Side-chain replacements in a nanobody against a DUF3168 domain-containing protein

The site on this DUF3168 domain-containing protein posed a problem of mixed chemistry. Its helices and loops placed hydrophobic side chains beside acidic ones and exposed backbone. Covering a greasy surface is generally favorable, but polar groups that lose their water need new partners.

Target sequence: MATKSPQQQIYDAVFSASLNLGFDTYDYLPADSADYPFVFVGEQMNSDRRTKRFLYGEVHQTVHVYAIQRNGEQPQGTNRAAFMGMIDELKVEMRKIKRTDNFKIIEQGINDQILLDTSTSTALLHGVVEVHFLFH

Starting nanobody sequence: EVQLVESGGGVVQPGGSLRLSCAASGFTIGTNNMNWYRQAAGIERELIAAILKDGRIHYVDSVKGRFTISRDNSENTMYLQMNSLRAEDTGLYYCATKDRELNSRGDTYWGQGTLVTVSS

In silico complex, binder last:
Amino acid sequence: MATKSPQQQIYDAVFSASLNLGFDTYDYLPADSADYPFVFVGEQMNSDRRTKRFLYGEVHQTVHVYAIQRNGEQPQGTNRAAFMGMIDELKVEMRKIKRTDNFKIIEQGINDQILLDTSTSTALLHGVVEVHFLFH
Amino acid sequence: EVQLVESGGGVVQPGGSLRLSCAASGFTIGTNNMNWYRQAAGIERELIAAILKDGRIHYVDSVKGRFTISRDNSENTMYLQMNSLRAEDTGLYYCATKDRELNSRGDTYWGQGTLVTVSS
């Protein structure tokens, strides 16, 4: 069996990082019946670069975090500070990724934003975390 | 008080099998995500398998196809069946759970570990 691509190896490492933090983690966006909070390891944007002697590349991995927003109707929901803490834990854990089975990994930066998602009947906090990895 | 107690470690030849147990007390095992970790000498603990509260299971590639995680809610016990053992599987095996609830950062609860040695 052929070796998994660097992109797949990075995806799996990010998935494992979320599991290591104890989050319910999906490689698809789950149905409305899923328990909150959860993490969805989402899209990748990839590019490869080569030199005469080495193949290397870049992966931008998007990770989504969803939680029920605390409000008058959902007093047991997540407040903004706690949600930021969840995002911070993910960022710390993803920065620990230094290698996969076949590649050395260098984290180049993480961007995040928090959105309010009212597309459902229950208001959600939605974190979008984008991590830039180099592999070689 | 949450407690996790691993058992079932031992010495086995390459190609052999062991079954590890993780007995839980202080919580109901089916309400939490449960993890197995392995720690080889001089290396940080690594997650190797997880069973989520909804029953989904995850393995890292190095153990996939050889190890099987399961749980028995009536015994409040998680298991790791380890087949086709290799020398690189040698290490201290921990079960763990993170008490993660809404608005909680949670603490990780660890067992004491059970030693697995794969040697000829």
């Amino acid at each position: 069996m052929a070796t998994k691509s660097p992109q797949q190896q990075i995806y799996d490492a990010v998935f494992s990082a979320s599991l290591n933090l104890g989050f319910d983690t999906y490689d698809y966006l789950p149905a409305d019946s899923a328990d909150y909070p959860f993490v969805f390891v989402g899209e990748q944007m990839n590019s490869d670069r080569r030199t005469k002697r080495f193949l290397y590349g870049e992966v931008h991995q998007t990770v989504h975090v969803y939680a029920i927003q605390r409000n008058g109707e959902q007093p047991q929901g997540t407040n903004r500070a706690a949600f930021m803490g969840m995002i911070d834990e993910l960022k710390v854990e993803m920065r620990k990724i230094k290698r996969t089975d076949n590649f050395k990994i260098i984290e180049q930066g993480i961007n995040d934003q928090i959105l309010l998602d009212t597309s459902t009947s229950t208001a959600l906090l939605h974190g979008v975390v984008e991590v830039h990895f180099l592999f070689h | 008080e949450v407690q996790l107690v691993e058992s079932g470690g031992g010495v086995v030849q390459p190609g052999g099998s062991l079954r590890l147990s993780c007995a839980a007390s202080g919580f109901t095992i089916g309400t939490n995500n449960m993890n197995w970790y392995r720690q080889a000498a001089g290396i940080e603990r690594e997650l190797i398998a997880a069973i989520l509260k909804d029953g989904r299971i995850h393995y890292v590639d190095s153990v996939k196809g050889r190890f099987t995680i399961s749980r028995d809610n009536s015994e409040n016990t998680m298991y790791l069946q380890m087949n086709s053992l290799r020398a690189e599987d040698t290490g201290l095996y921990y079960c763990a759970t993170k008490d993660r609830e809404l608005n909680s950062r949670g603490d990780t609860y660890w067992g004491q570990g059970t030693l697995v040695t794969v040697s000829s």

Nothing was measured in a lab: every structure and outcome came from computer prediction. Residues are numbered sequentially along each chain, not by an antibody scheme. All replacements were in the binder, and each mutant was built on the best design so far.

N33R made predicted binding much weaker. In CDR1, N33 had donated or accepted a hydrogen bond at target D24, and with arginine the complex could not be modelled reliably. Arginine can complement an aspartate, so its length may have been the difficulty.

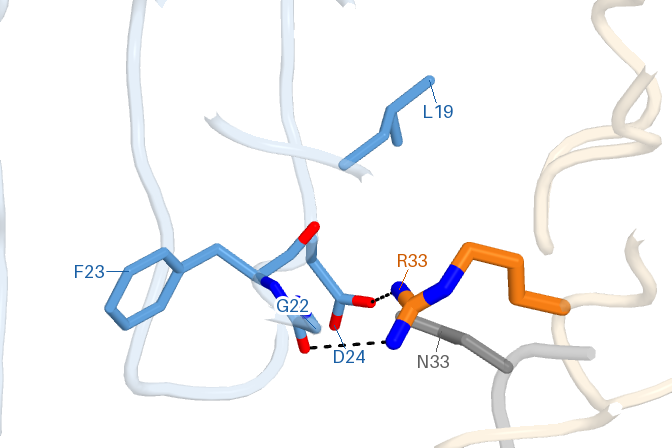
N33R is shown near target G22, F23 and D24, with the old side chain gray, the new one orange and target residues blue. These views use one predicted model apiece and draw its polar contacts as dashes; a bond that most other predictions lack is treated as absent in the text.

N35W/R100A was a much poorer predicted binder. Binder N35 had only grazed target L19 and N20, whereas R100 in CDR3 had hydrogen-bonded to the target's L21 backbone, rested against F23 and formed a salt bridge with E89. No dependable pose emerged. Crowding by tryptophan or loss of the versatile arginine could each have been responsible.

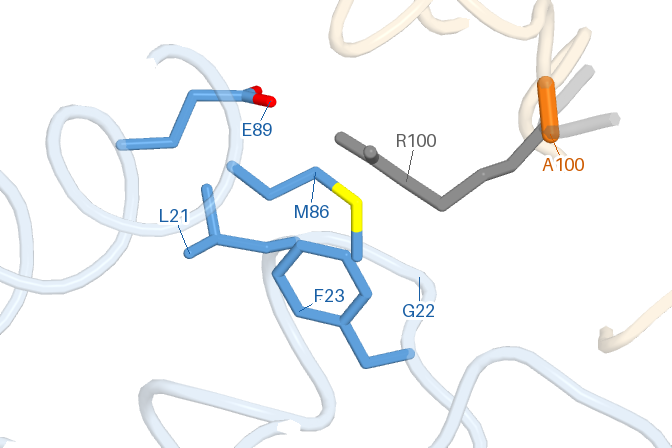
R100A is overlaid on the earlier pose, near target L21, F23 and E89.

H58Q/K98T reduced predicted binding. In CDR2, H58 had lain against target F15 and L19 and hydrogen-bonded to S16, while binder K98 had covered target L21 and G22. The new placement was uncertain, but glutamine lacks histidine's flat ring, and threonine lacks lysine's reach.

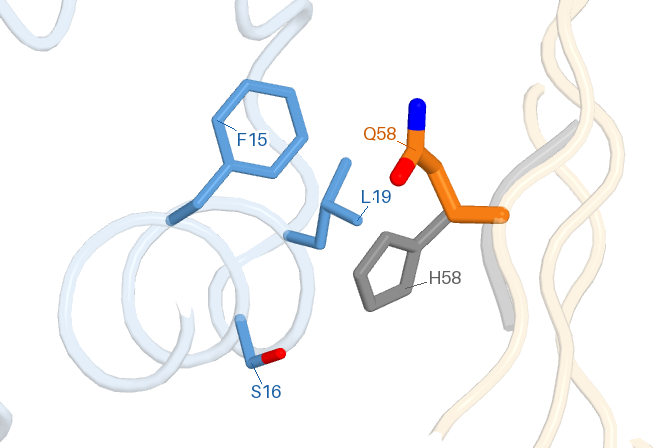
H58Q appears beside target F15, S16 and L19.

With N33Y/K98W, predicted affinity was far lower. The original residues had both met the target stretch from L21 to D24. Two bulky aromatics may have overfilled that space, although no trustworthy structure was available to show it.

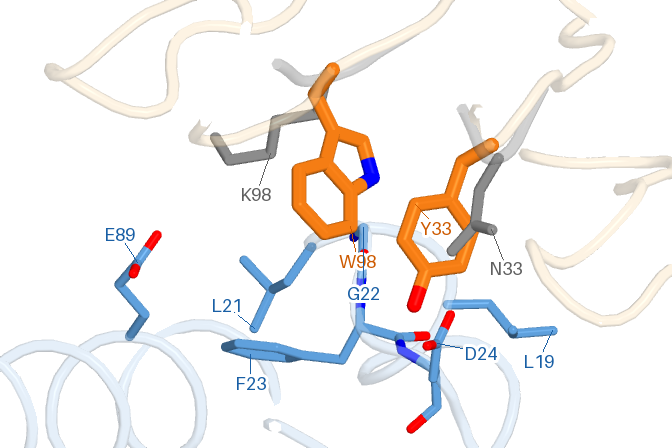
N33Y/K98W is overlaid on the earlier pose, near target L21, G22 and D24.

H58M/L102H was predicted to destabilize the complex greatly. It removed both the histidine on the target's F15 to L19 helix and a CDR3 leucine that had touched target Q76. The binding geometry was unresolved, and neither replacement could be singled out.

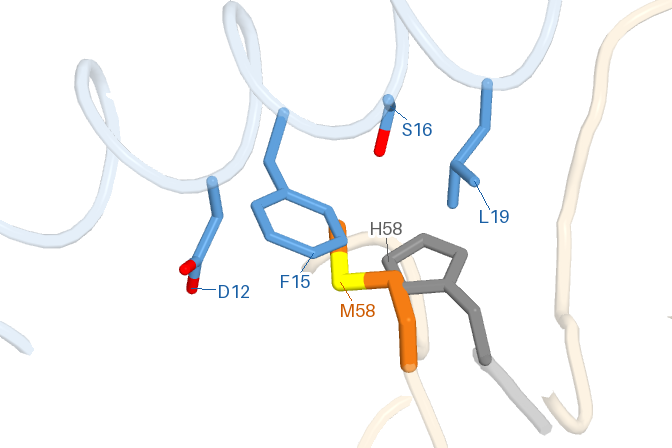
H58M is drawn with target F15, S16 and L19.

L52R/R105L gave weaker predicted binding. Binder L52 had leaned on target L19. In a shifted pose, R52 instead took over the contacts with the target's T25 backbone and Y26 from binder R56, suggesting that the arginines competed for one spot. Binder position 105 merely exchanged a faint contact with target E89 for one with F23.

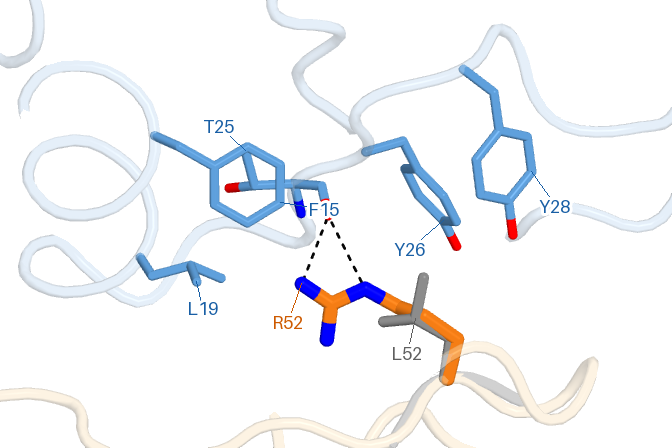
L52R is shown near target L19, T25 and Y26, with the old binder overlaid on the new pose.

R56H/R100F lowered predicted affinity. The arginines had hydrogen-bonded to the target backbone at T25 and L21, respectively. No reliable arrangement was found without them, perhaps because the shorter rings could not reproduce those bonds or the salt bridge to target E89.

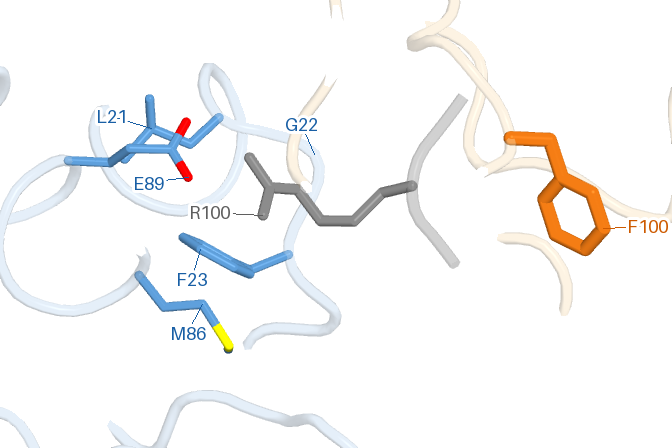
R100F is overlaid on the earlier pose, beside target L21, F23 and E89.

L102G/N103I improved predicted binding and displaced the starting nanobody as the best design so far. In CDR3, N103 had scarcely reached target T78 and A82, but I103 nestled against both, as well as F83 and M86. Binder G102 gave up target Q76 and just brushed P37. Isoleucine plausibly suited this largely hydrophobic patch, though glycine's flexibility may also have helped the loop settle.

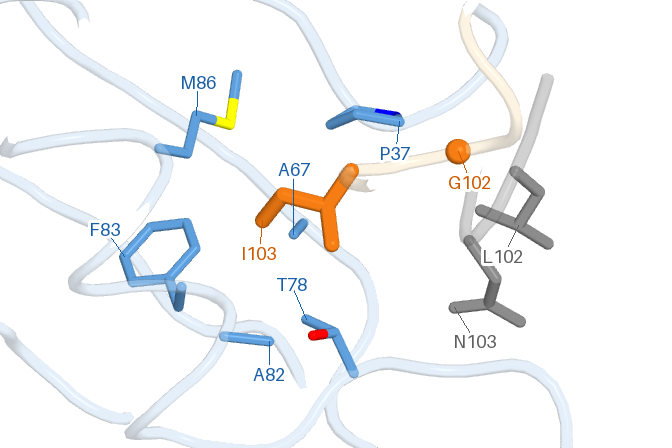
L102G/N103I is shown near target P37, T78, A82, F83 and M86, with the old binder overlaid on the new pose.

K53R sharply reduced predicted binding. Both side chains at this CDR2 position formed salt bridges with target D24 and D35. However, the pose moved, and binder K98 lost its contact with target L21, as did the backbone hydrogen bond from binder R100. Accommodating the larger charged group apparently cost contacts elsewhere.

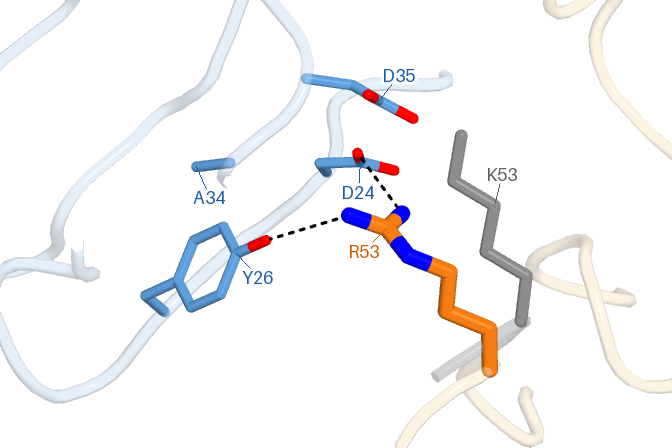
K53R appears with target D24, Y26 and D35.

R56Y/R100L produced a far poorer predicted binder. Binder R56 had bonded to the target's T25 backbone and lain along Y26 and Y28, while leucine at binder position 100 could supply neither arginine's side-chain hydrogen bond nor its charge. The pose was uncertain, and the two effects could not be separated.

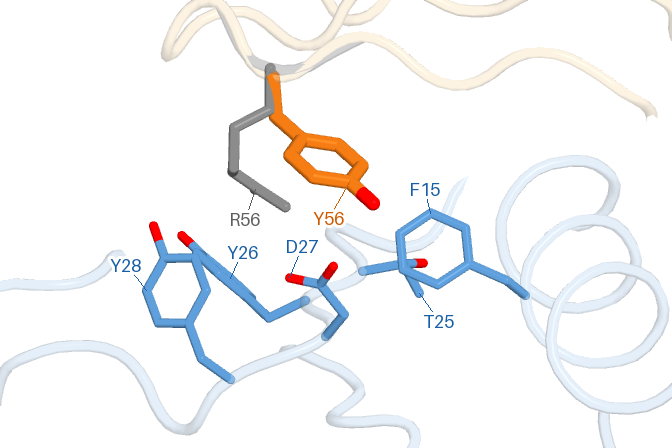
R56Y is overlaid on the earlier pose, near target T25 through Y28.

For R56M/H58N, predicted binding was much weaker. No credible complex was obtained. Methionine could not replace arginine's hydrogen bond to the target's T25 backbone, and asparagine probably offered target F15 and L19 less surface than histidine had.

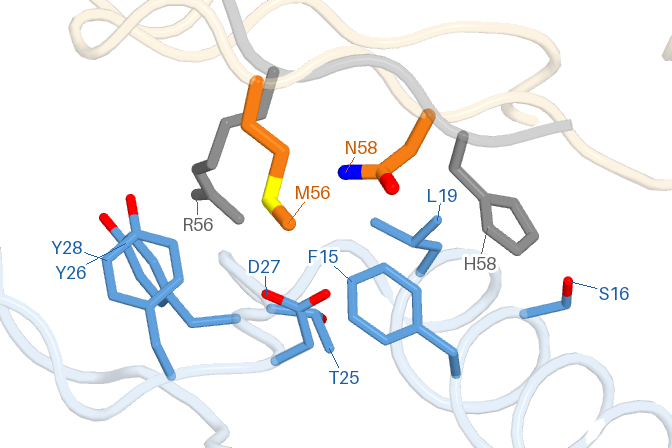
R56M/H58N is drawn with target F15, L19, T25 and Y26.

R105P raised predicted affinity and was carried forward with L102G/N103I. Old and new residues both sat against target E89, and an unfavorable approach between binder K64 and target K4 disappeared. Proline restricts the backbone and may have steadied CDR3, but the local contacts did not explain the gain.

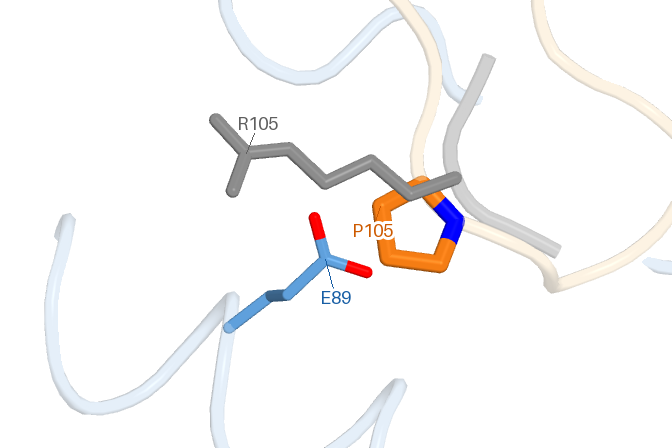
R105P is shown beside target E89.

D99N/T108F was predicted to destabilize the complex severely. Neither original CDR3 residue had touched the target consistently. Binder F108 now reached target G22, but the pose shifted and binder K98 lost target L21 and G22. The ring may have displaced an existing contact, or binder D99 may have supported the loop's shape.

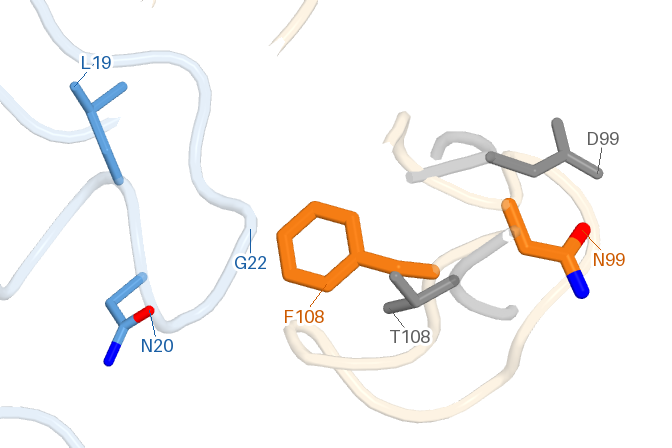
D99N/T108F is shown near target L19, N20 and G22, with the old binder overlaid on the new pose.

K53H/R100N left predicted affinity far lower. Binder K53 had by then been only loosely near target D24 and D35, and H53 hydrogen-bonded to target D24 and Y26 in an altered pose. Binder N100, however, kept none of arginine's contacts with target L21, G22, F23 and E89, a loss that probably outweighed the new bonds.

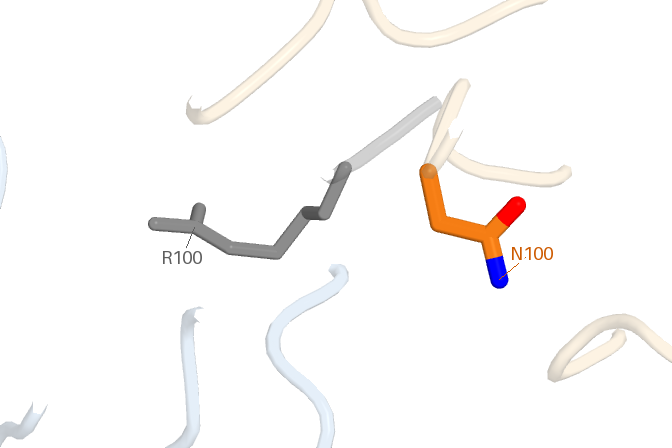
R100N is shown with the old binder overlaid on the new pose and no target residue close enough to draw.

D54W/K98Q greatly weakened predicted binding. Binder D54 in CDR2 had only skimmed target Y26, and the mutant had no well-defined placement. Tryptophan may not have fitted there, or glutamine's amide may have suited target L21 and G22 less than lysine's hydrocarbon stem.

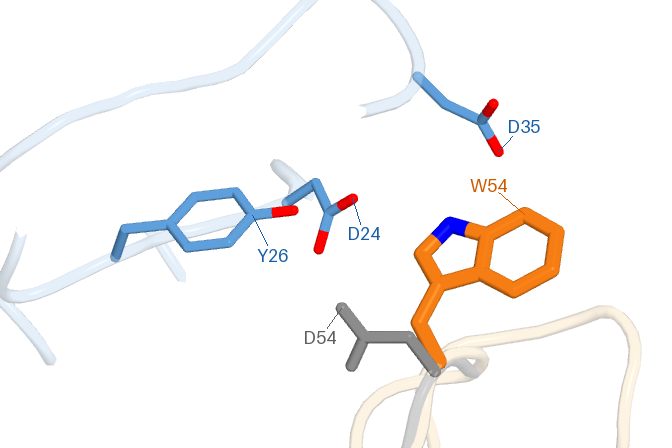
D54W is overlaid on the earlier pose, near target D24, Y26 and D35.

R56Y/K98I gave stronger predicted binding and became part of the best design so far. Binder Y56 kept the contacts with target Y26 and Y28, trading the T25 hydrogen bond for bonds to the backbone and side chain of target D27. Binder I98 covered target N20 as well as L21 and G22, and binder A50 and L52 gained contacts too. Either replacement could have driven the gain. Since R56Y was accommodated here, R100L seemed the likelier cause of the earlier R56Y/R100L result.

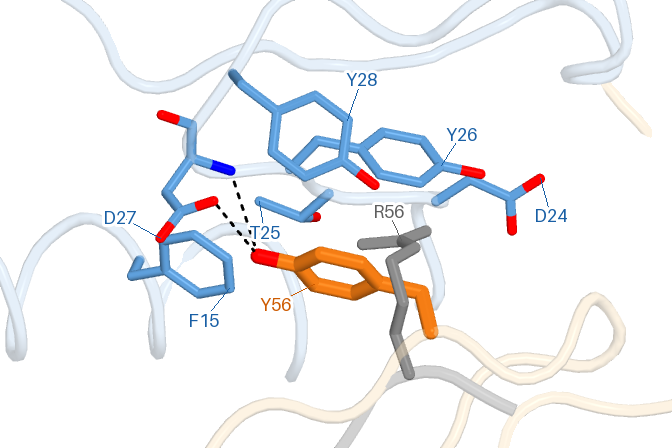
R56Y appears with target T25, Y26, D27 and Y28.

N33M/H58L was a much poorer predicted binder and was not kept. Binder M33 touched target L19, G22 and F23 but gave up the hydrogen bond to D24, while binder L58 still met target F15 and L19. Binder N35 also lost its bond to the target's L19 backbone. Added hydrophobic contact apparently did not repay the lost polar pairings.

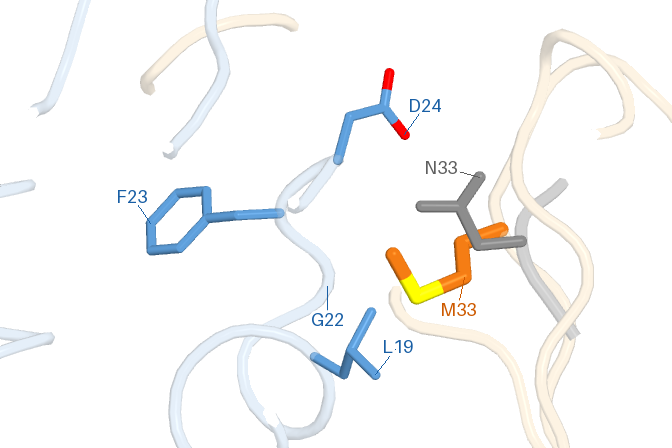
N33M is drawn with target L19, G22, F23 and D24.

The best design overall carried R56Y/K98I/L102G/N103I/R105P. Its interface was modelled with confidence, and its predicted binding was far stronger than the starting nanobody's.

Final sequence: EVQLVESGGGVVQPGGSLRLSCAASGFTIGTNNMNWYRQAAGIERELIAAILKDGYIHYVDSVKGRFTISRDNSENTMYLQMNSLRAEDTGLYYCATIDREGISPGDTYWGQGTLVTVSS

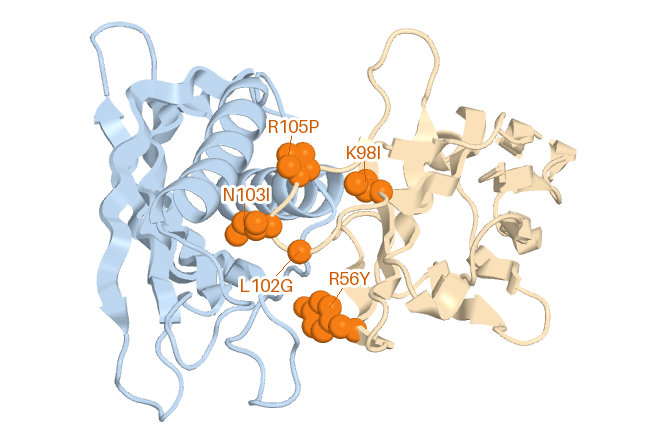
The final complex is shown with the target pale blue, the binder pale orange and the side chains that differ from the start as orange spheres.

The predictions favored a binder that paired with the target's polar groups while covering the nonpolar surface beside them. On the polar side, that meant a small N33 and a lysine at 53 facing target D24, Y56 bonding to target D27 among the target's tyrosines, and R100 spanning the target's L21 backbone and E89. For packing, it meant H58 on target F15 and L19, I98 along target N20 to G22, and I103 on target A82, F83 and M86, with G102 and P105 nearby in the loop. Framework Y37 and L47, never varied, met target N20 and L19.

The predictions disfavored arginine at binder positions 33 and 53, and every mutant that replaced N33, H58 or R100 or introduced tryptophan. Most of that evidence came from paired replacements, so individual contributions remained uncertain. New contacts tended to be favored when they extended the existing interface, and disfavored when they pulled the binder away from the target's L19 to D24 stretch.